# Design review: a minibinder for a Bacillaceae GNAT-family acetyltransferase

Target sequence: MTIRKALKKDSQQAAVLIYDAIHDIGEALTGETDPDKILQQLAAFFQSEGNRLSFENSYVKVEDGEVVGIIILYHGKDAEKLEEPIIAHLQSKFGDEGVDTDKEADLEDFYIDTLSVSPEHGGRGIGTALIECALLEAKERGYPTVSLNVEEENTGAMRLYSRLGFRVRKTIMINGKNYHYLVRGI

Starting binder sequence: MDEKTFLEYRAAARERIKRAKAAGDPEALEEIKREFQRLYDRLTPEQRVSFHALLYMMGVWWDLR

Structure prediction before any mutation:
């Protein structure tokens, strides 16, 4: 089994996978326009503690010494606190005060923030294995539910998560797109 | 766009968004969206990202292109 807790040394490879997953919002949350600088900032968030993209909250799938998949998870009760360093980064860069970010997770759920698998390794059950790792972690920590967001139009992901026991609780808007907020009991 | 003009626009937009959200006024948010869409091609990439970061921080992401 090659799924393990992420380490700071994974930051460069993790940043690529994170960027693949969040592509359209990577510019907004880093405040960068250059792809190389976007990746550098994502890697900086990953190797730092206390933010939503931190290695502390991540598991990686490793094949032949390469990080080929990542899952980032944290409890919804911690989501606002974990957002703070990203907001502070943007405030420092642009000088804004006062914020009212979207809530991605309900307070009671163990939230899967990011799930990304290298395209070269797609279709090999890596995503399922990472989700099962998240379910096991929730069980070990005593959390009763796990949640994630799936874009409304992503029918393939919807079928996968439905098969894994996730059900739609509600629809929410994140960054101008509609998502199904899916929940599964442990 | 001229940097000083952009920064003034951005600051004013922030206050308008704040007021519109506090009032629960989706038409005011939609008017701000249309205004920004009309300006989009005049913005530098850096100005676009700066405004997108503002939208992110204010919890109002629009499909802007």
């Amino acid at each position: 089994m090659t799924i393990r807790k992420a380490l700071k040394k994974d930051s460069q490879q993790a940043a690529v996978l994170i960027y693949d997953a969040i592509h359209d919002i990577g510019e907004a949350l880093t405040g960068e326009t250059d792809p190389d600088k976007i990746l550098q900032q994502l890697a900086a968030f990953f190797q730092s503690e206390g933010n939503r993209l931190s290695f502390e909250n991540s598991y990686v799938k490793v094949e032949d010494g390469e990080v080929v998949g990542i899952i980032i998870l944290y409890h919804g009760k911690d989501a606002e606190k974990l957002e703070e360093p990203i907001i502070a980064h943007l405030q420092s860069k642009f000088g804004d005060e006062g914020v009212d970010t979207d809530k991605e997770a309900d307070l009671e759920d163990f939230y899967i923030d990011t799930l990304s698998v290298s395209p070269e390794h797609g279709g090999r059950g890596i995503g399922t294995a990472l989700i099962e790792c998240a379910l096991l972690e929730a069980k070990e920590r005593g959390y009763p539910t796990v949640s994630l967001n799936v874009e409304e139009e992503n029918t393939g992901a919807m079928r996968l998560y439905s098969r894994l026991g996730f059900r739609v609780r509600k629809t929410i808007m994140i960054n101008g797109k509609n998502y199904h907020y899916l929940v599964r009991g442990i | 766009m001229d940097e000083k003009t952009f920064l003034e626009y951005r600051a004013a937009a922030r206050e308008r968004i704040k007021r519109a959200k506090a009032a629960g006024d989706p038409e005011a948010l939609e008017e701000i969206k249309r205004e920004f869409q009309r300006l989009y091609d005049r913005l530098t990439p850096e100005q676009r990202v700066s405004f997108h970061a503002l939208l992110y921080m204010m919890g109002v992401w629009w499909d802007l292109r």

All structures here, and every gain or loss in affinity, are computational estimates rather than measurements.

## Helix 3 and the adjoining loop

The first variant made the binder swaps Ser50→Trp + Ala53→Met in the starting design, which served as the initial reference. Both original residues lay against target Phe94, and Ala53 also met Leu90. The pair was expected to reduce affinity sharply and was dropped. No reliable binding mode emerged, perhaps because two bulky side chains could not fit where small ones had sat.

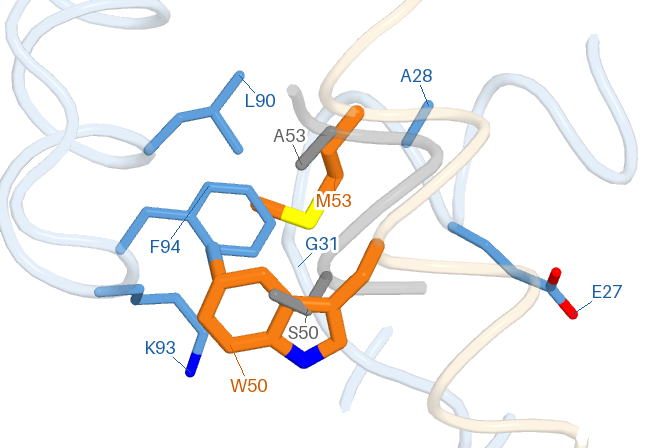
Ser50→Trp + Ala53→Met near target Leu90 and Phe94, with old side chains in gray, new ones in orange and target residues in blue. In every panel, a dashed line is a polar contact in that particular model; the discussion ignores those that don't recur across predictions.

In His52→Val + Trp61→Val, the binder's histidine had only grazed target Ala28, while its tryptophan had rested on Ala28, Asn175 and Gly176 and hydrogen-bonded to the backbone of the latter two. Affinity was expected to fall, so the reference stood. Val52 packed against Ala28, Val61 against Ile174 and binder Leu64 against Asp24, but these contacts may not have repaid the loss of the tryptophan's.

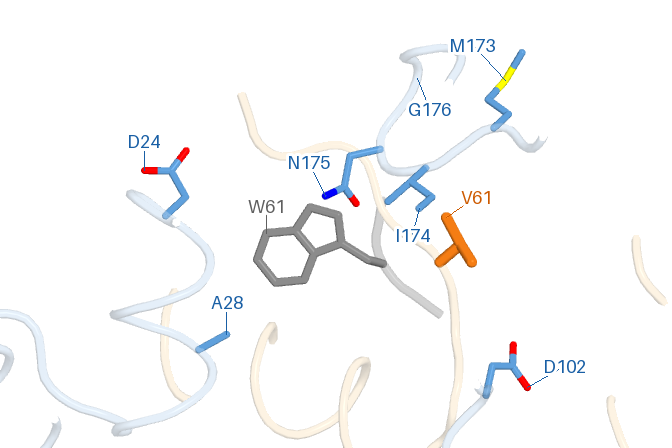
Trp61→Val near target Ala28, Ile174, Asn175 and Gly176.

Val49→Leu + Leu54→Asp changed a binder valine nestled against target Glu27, Gly31, Glu32 and Thr33, and a leucine that brushed Asp96. These swaps were expected to reduce affinity and were not kept. Leu49 retained its neighbors and reached Phe94, but target Asp96 lost its contacts with binder Arg10 and Met57. The new carboxylate at 54 may have been unwelcome near that acidic residue.

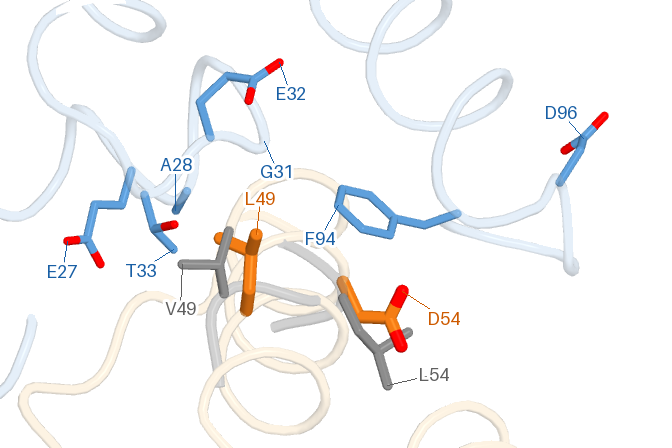
Val49→Leu + Leu54→Asp with target Glu27, Gly31, Glu32, Thr33, Phe94 and Asp96.

## Helix 1 and position 59

Next came Arg10→Lys + Gly59→Ala. Binder Arg10 had leaned on target Phe94 and formed a salt bridge with Asp96, and Gly59 had shared a backbone hydrogen bond with Asp100. The expected effect was lower affinity, leaving the reference unchanged. Ala59 met Asp102 and binder Arg14 paired with Glu97, but both Gly59's and Lys21's hydrogen bonds to Asp100 were gone. Lys10 only skimmed Phe94, and its failure to keep the salt bridge was a plausible cost.

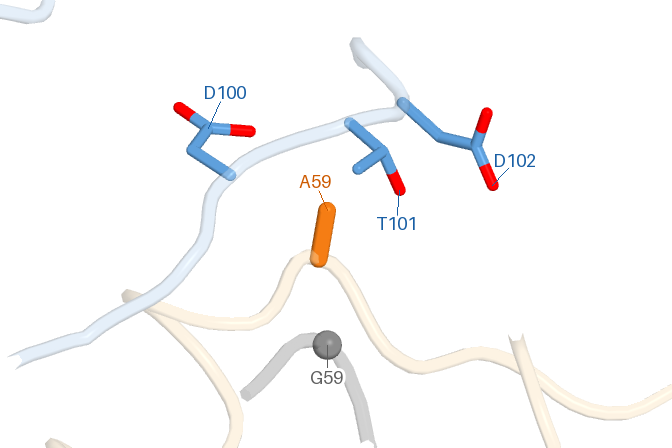
Gly59→Ala beside target Asp100, Thr101 and Asp102.

Arg14→Lys + Gly59→Met replaced the same glycine, along with a binder arginine hydrogen-bonded to the backbone of target Glu97. This variant was expected to enhance affinity and became the reference. The binder shifted, with Lys14 forming a salt bridge to Asp96 and packing against Val99, while Met59 made only glancing contact with Lys103. Binder His52 and Met58 gained packing on Ala28 and Val99, although Tyr56 and Met57 left Ile87. A second positive charge at Asp96 may have helped, but neither swap was tested alone.

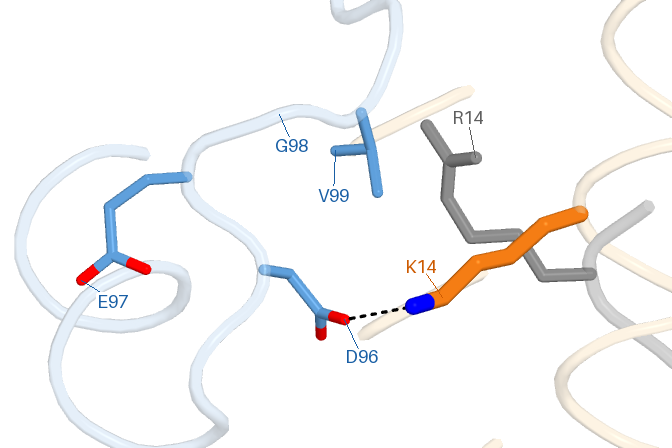
Arg14→Lys beside target Asp96, Glu97 and Val99.

## The end of helix 3 and its neighbors

On this new reference, Tyr56→Asp + Met59→Ala removed the light touch on target Lys103 and a binder tyrosine that packed against Leu29 and Leu90 and hydrogen-bonded to Arg52, Glu83 and Lys103. A steep drop in affinity was expected, and the variant was set aside. The model could not place it with confidence. Aspartate probably could not replace the ring's nonpolar surface or its reach, and would have brought negative charge toward Glu83.

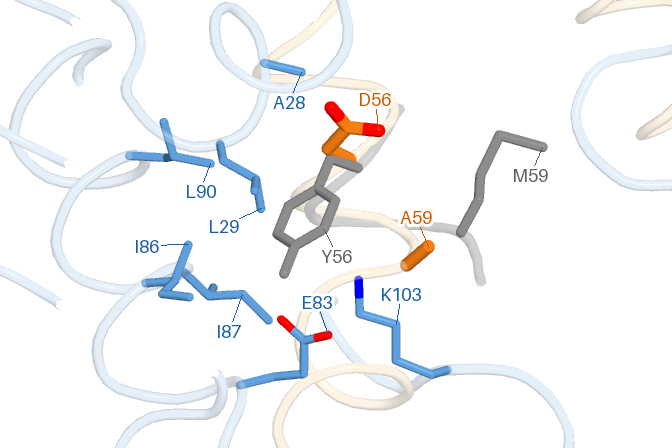
Tyr56→Asp + Met59→Ala laid onto the reference pose, near target Leu29, Glu83, Leu90 and Lys103.

Before Met57→Tyr + Val60→Trp, the binder's methionine lay against target Leu90, Gln91 and Asp96, and its valine against Glu104. The combination was expected to reduce affinity greatly and was discarded. With no dependable pose, crowding by two rigid aromatic groups was only a possible explanation.

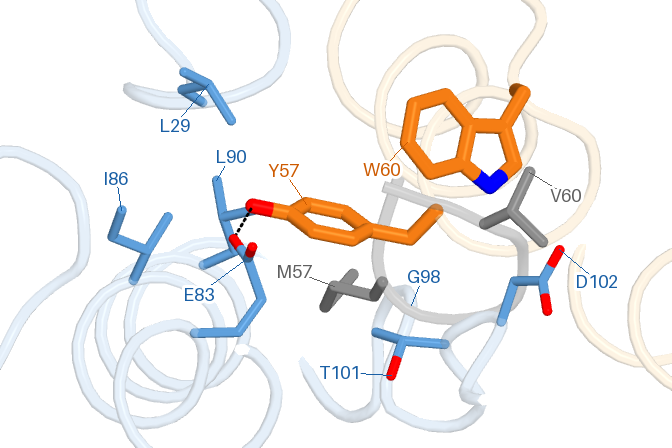
Met57→Tyr + Val60→Trp with target Leu29, Glu83, Ile86, Leu90 and Asp102.

Ser50→Asp + Met57→Arg altered that methionine again, together with the binder serine beside target Phe94. Expected affinity fell far below that of the reference, which stayed in place. No trustworthy complex was found. Burying charges against the largely nonpolar Leu90 and Phe94 surface would likely be costly, even with Asp96 nearby.

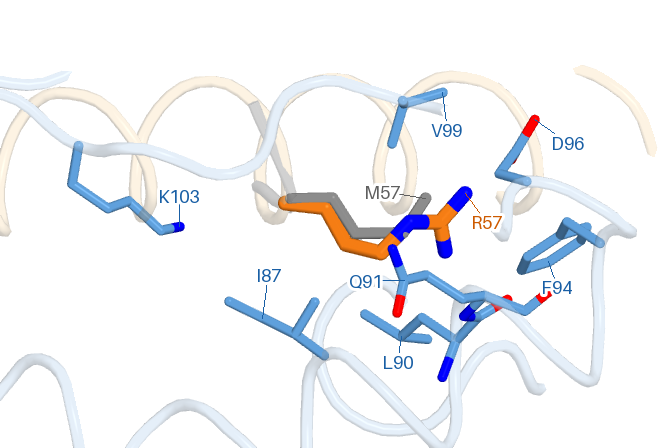
Met57→Arg laid onto the reference pose, among target Ile87, Leu90, Gln91, Phe94 and Asp96.

Lys21→Tyr + Ala53→Val involved the binder alanine facing target Leu90 and Phe94, and a lysine that formed a salt bridge with Asp100 and hydrogen-bonded to the backbone of Asp100 and Asp102. The pair was expected to reduce affinity markedly and was not retained. Its position on the target was unresolved. Tyrosine lacked the lysine's charge, and branched valine may have been too large for position 53.

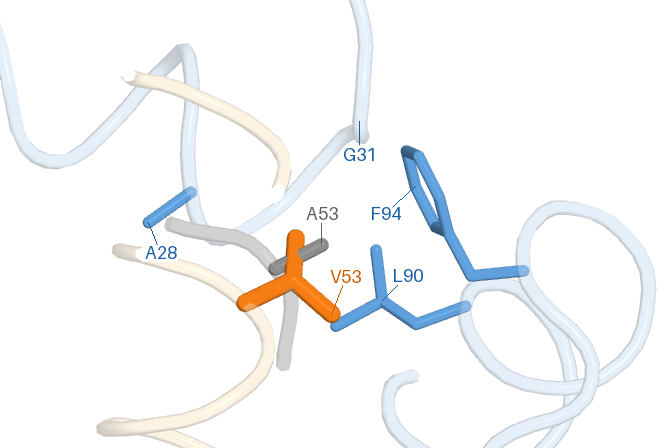
Ala53→Val near target Ala28, Gly31, Leu90 and Phe94.

## The C-terminal tail

Trp61→Lys + Leu64→Pro changed two binder tail residues, which in the reference rested on target Leu107 and Ile25, respectively. A large loss of affinity was expected, and neither swap was kept. The binder moved, leaving Lys61 against Ile174 and Pro64 scarcely in contact with Asp24. Binder Lys14 lost Val99, and Lys21 lost its salt bridge to Asp100. Proline at 64 may have reshaped the tail while removing a hydrophobic anchor.

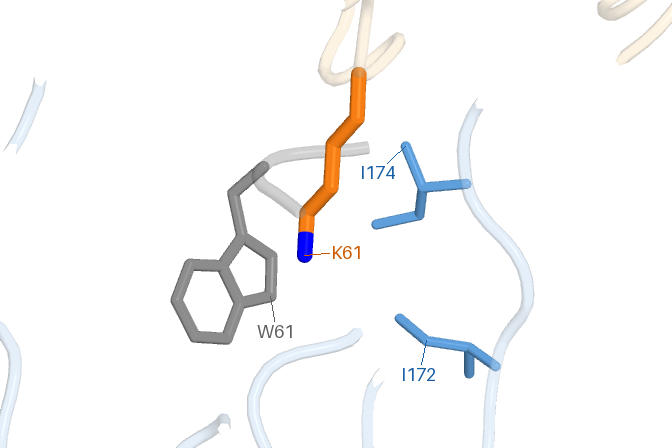
Trp61→Lys near target Ile172 and Ile174, with the old binder laid onto the new pose.

In Leu29→Tyr + Arg65→Glu, the binder's Leu29, on helix 2, had no persistent target contact, and its Arg65 lightly touched target Ile25, Asp113, Asn149 and Tyr179. This variant was expected to reduce affinity severely, so the reference held. It gave no credible binding mode. Reversing the charge near Asp113 could have caused repulsion, though an effect of Tyr29 on the binder's fold was also possible.

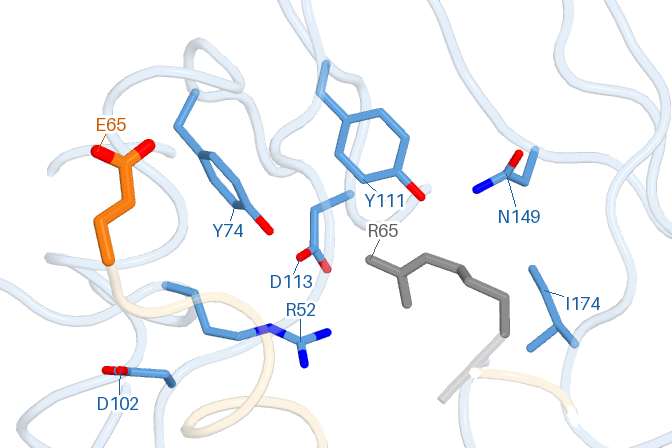
Arg65→Glu laid onto the reference pose, near target Arg52, Tyr111, Asp113 and Asn149.

## The surface around target Phe94 and Asp96

Arg10→Asn + Ala53→Tyr replaced the binder arginine paired with target Asp96 and the alanine against Leu90 and Phe94. Much weaker affinity was expected, and the swaps were dropped. The binder's placement was uncertain. Asparagine could not form the salt bridge, and this third enlargement of Ala53 again suggested a tight space, although each had come with another swap.

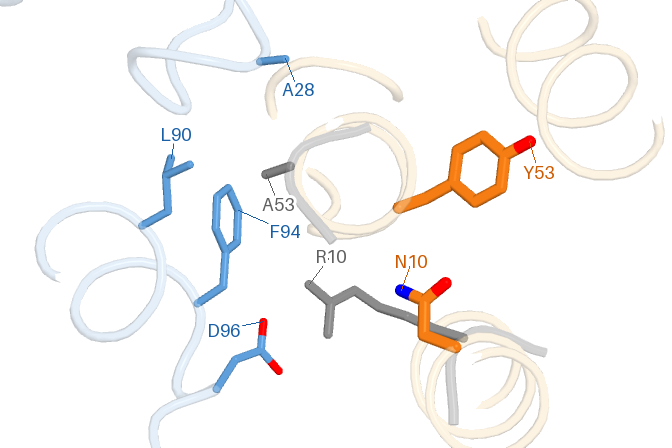
Arg10→Asn + Ala53→Tyr laid onto the reference pose, with target Leu90, Phe94 and Asp96.

Arg10→Leu + Lys14→Arg changed both binder residues that formed salt bridges with target Asp96, one of which, Lys14, also packed against Val99. The change was expected to reduce affinity substantially and was not adopted. No convincing pose resulted. Because the starting design had accommodated Arg14, the loss of charge at 10 seemed the likelier cause.

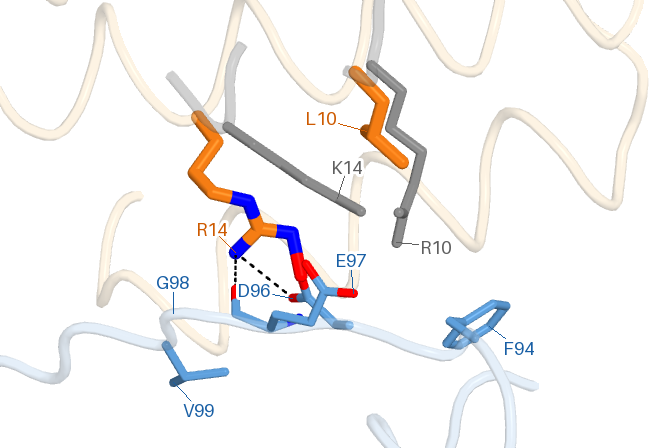
Arg10→Leu + Lys14→Arg near target Phe94, Asp96, Glu97 and Val99.

## The turn from helix 3 into the tail

With Met58→Thr + Trp61→Pro, the binder gave up a methionine lying on target Val99 and the tryptophan on Leu107. The pair was expected to enhance affinity and was carried forward as the reference. Thr58 kept the Val99 contact, Pro61 settled against Ile174, and binder Lys21 traded its salt bridge with Asp100 for packing. Valine and lysine at 61 had also reached Ile174 in poorer variants, so that contact alone did not explain the gain. Proline may have stiffened the loop favorably, or Thr58 may have contributed.

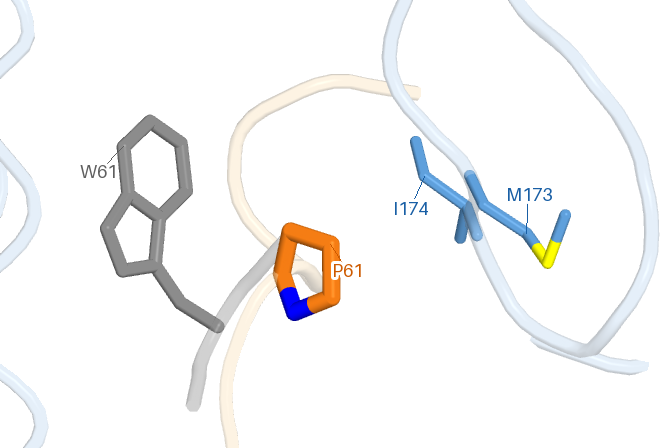
Trp61→Pro beside target Met173 and Ile174, with the old binder laid onto the new pose.

Tyr56→Asn + Trp62→Glu then replaced two binder aromatics. Tyr56 had packed against target Leu29, Glu83 and Leu90 and hydrogen-bonded to Arg52, Glu83 and Lys103, while Trp62 had lain across those last three. Affinity was expected to drop steeply, and the reference was retained. The complex could not be modelled reliably, probably because smaller polar side chains could not cover the surface the rings had shared.

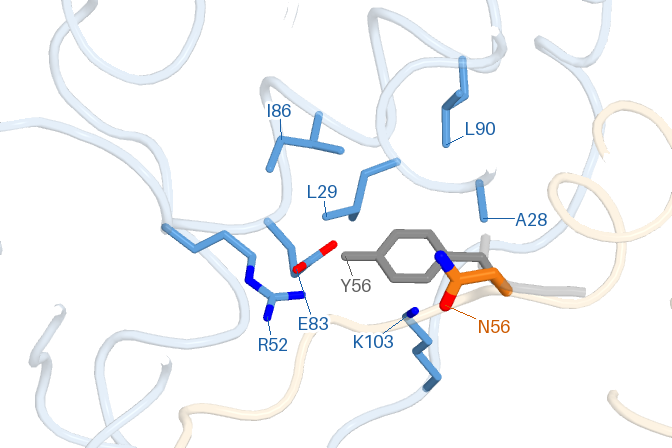
Tyr56→Asn laid onto the reference pose, among target Leu29, Arg52, Glu83, Leu90 and Lys103.

## What this target wants from a binder

The best design carried Arg14→Lys + Met58→Thr + Gly59→Met + Trp61→Pro. It had a confidently modelled interface and was expected to enhance affinity greatly over the start.

Best binder sequence: MDEKTFLEYRAAAKERIKRAKAAGDPEALEEIKREFQRLYDRLTPEQRVSFHALLYMTMVPWDLR

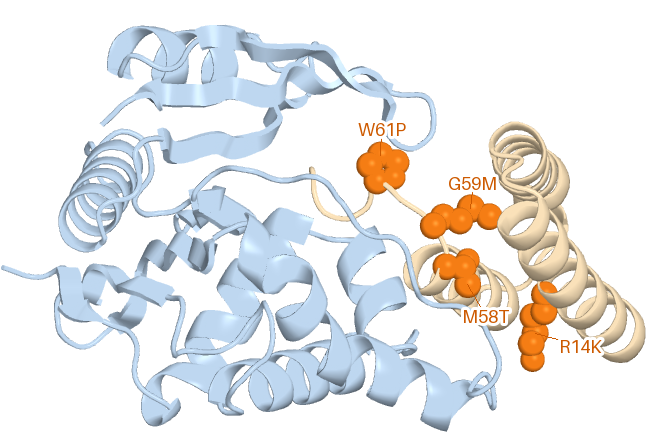
The whole final complex, with the target in pale blue, the binder in pale orange and side chains that differ from the start as orange spheres.

Since every variant combined two swaps, preferences at single positions remained inferences. On binder helix 3, the predictions favored small residues at 50 and 53 against target Phe94, flexible, nonpolar Met57 against Ile87 and Leu90, and Val49 by the Gly31–Thr33 loop. They also favored aromatics at binder positions 56 and 62, with Tyr56 both covering target Leu29 and Leu90 and hydrogen-bonding to Arg52 and Glu83.

Around this core, the models preferred basic binder residues facing the target's acids: Arg10 and Lys14 at Asp96, Lys21 near Asp100, and Arg65 at Asp113. Binder Thr58 on target Val99, and Pro61 and Leu64 on Ile174, added packing.

The predictions argued against extra bulk at binder positions 50 and 53, charge or a rigid ring at 57, small polar replacements for Tyr56, loss of Arg10, and acidic side chains near target Glu83, Asp96 or Asp113.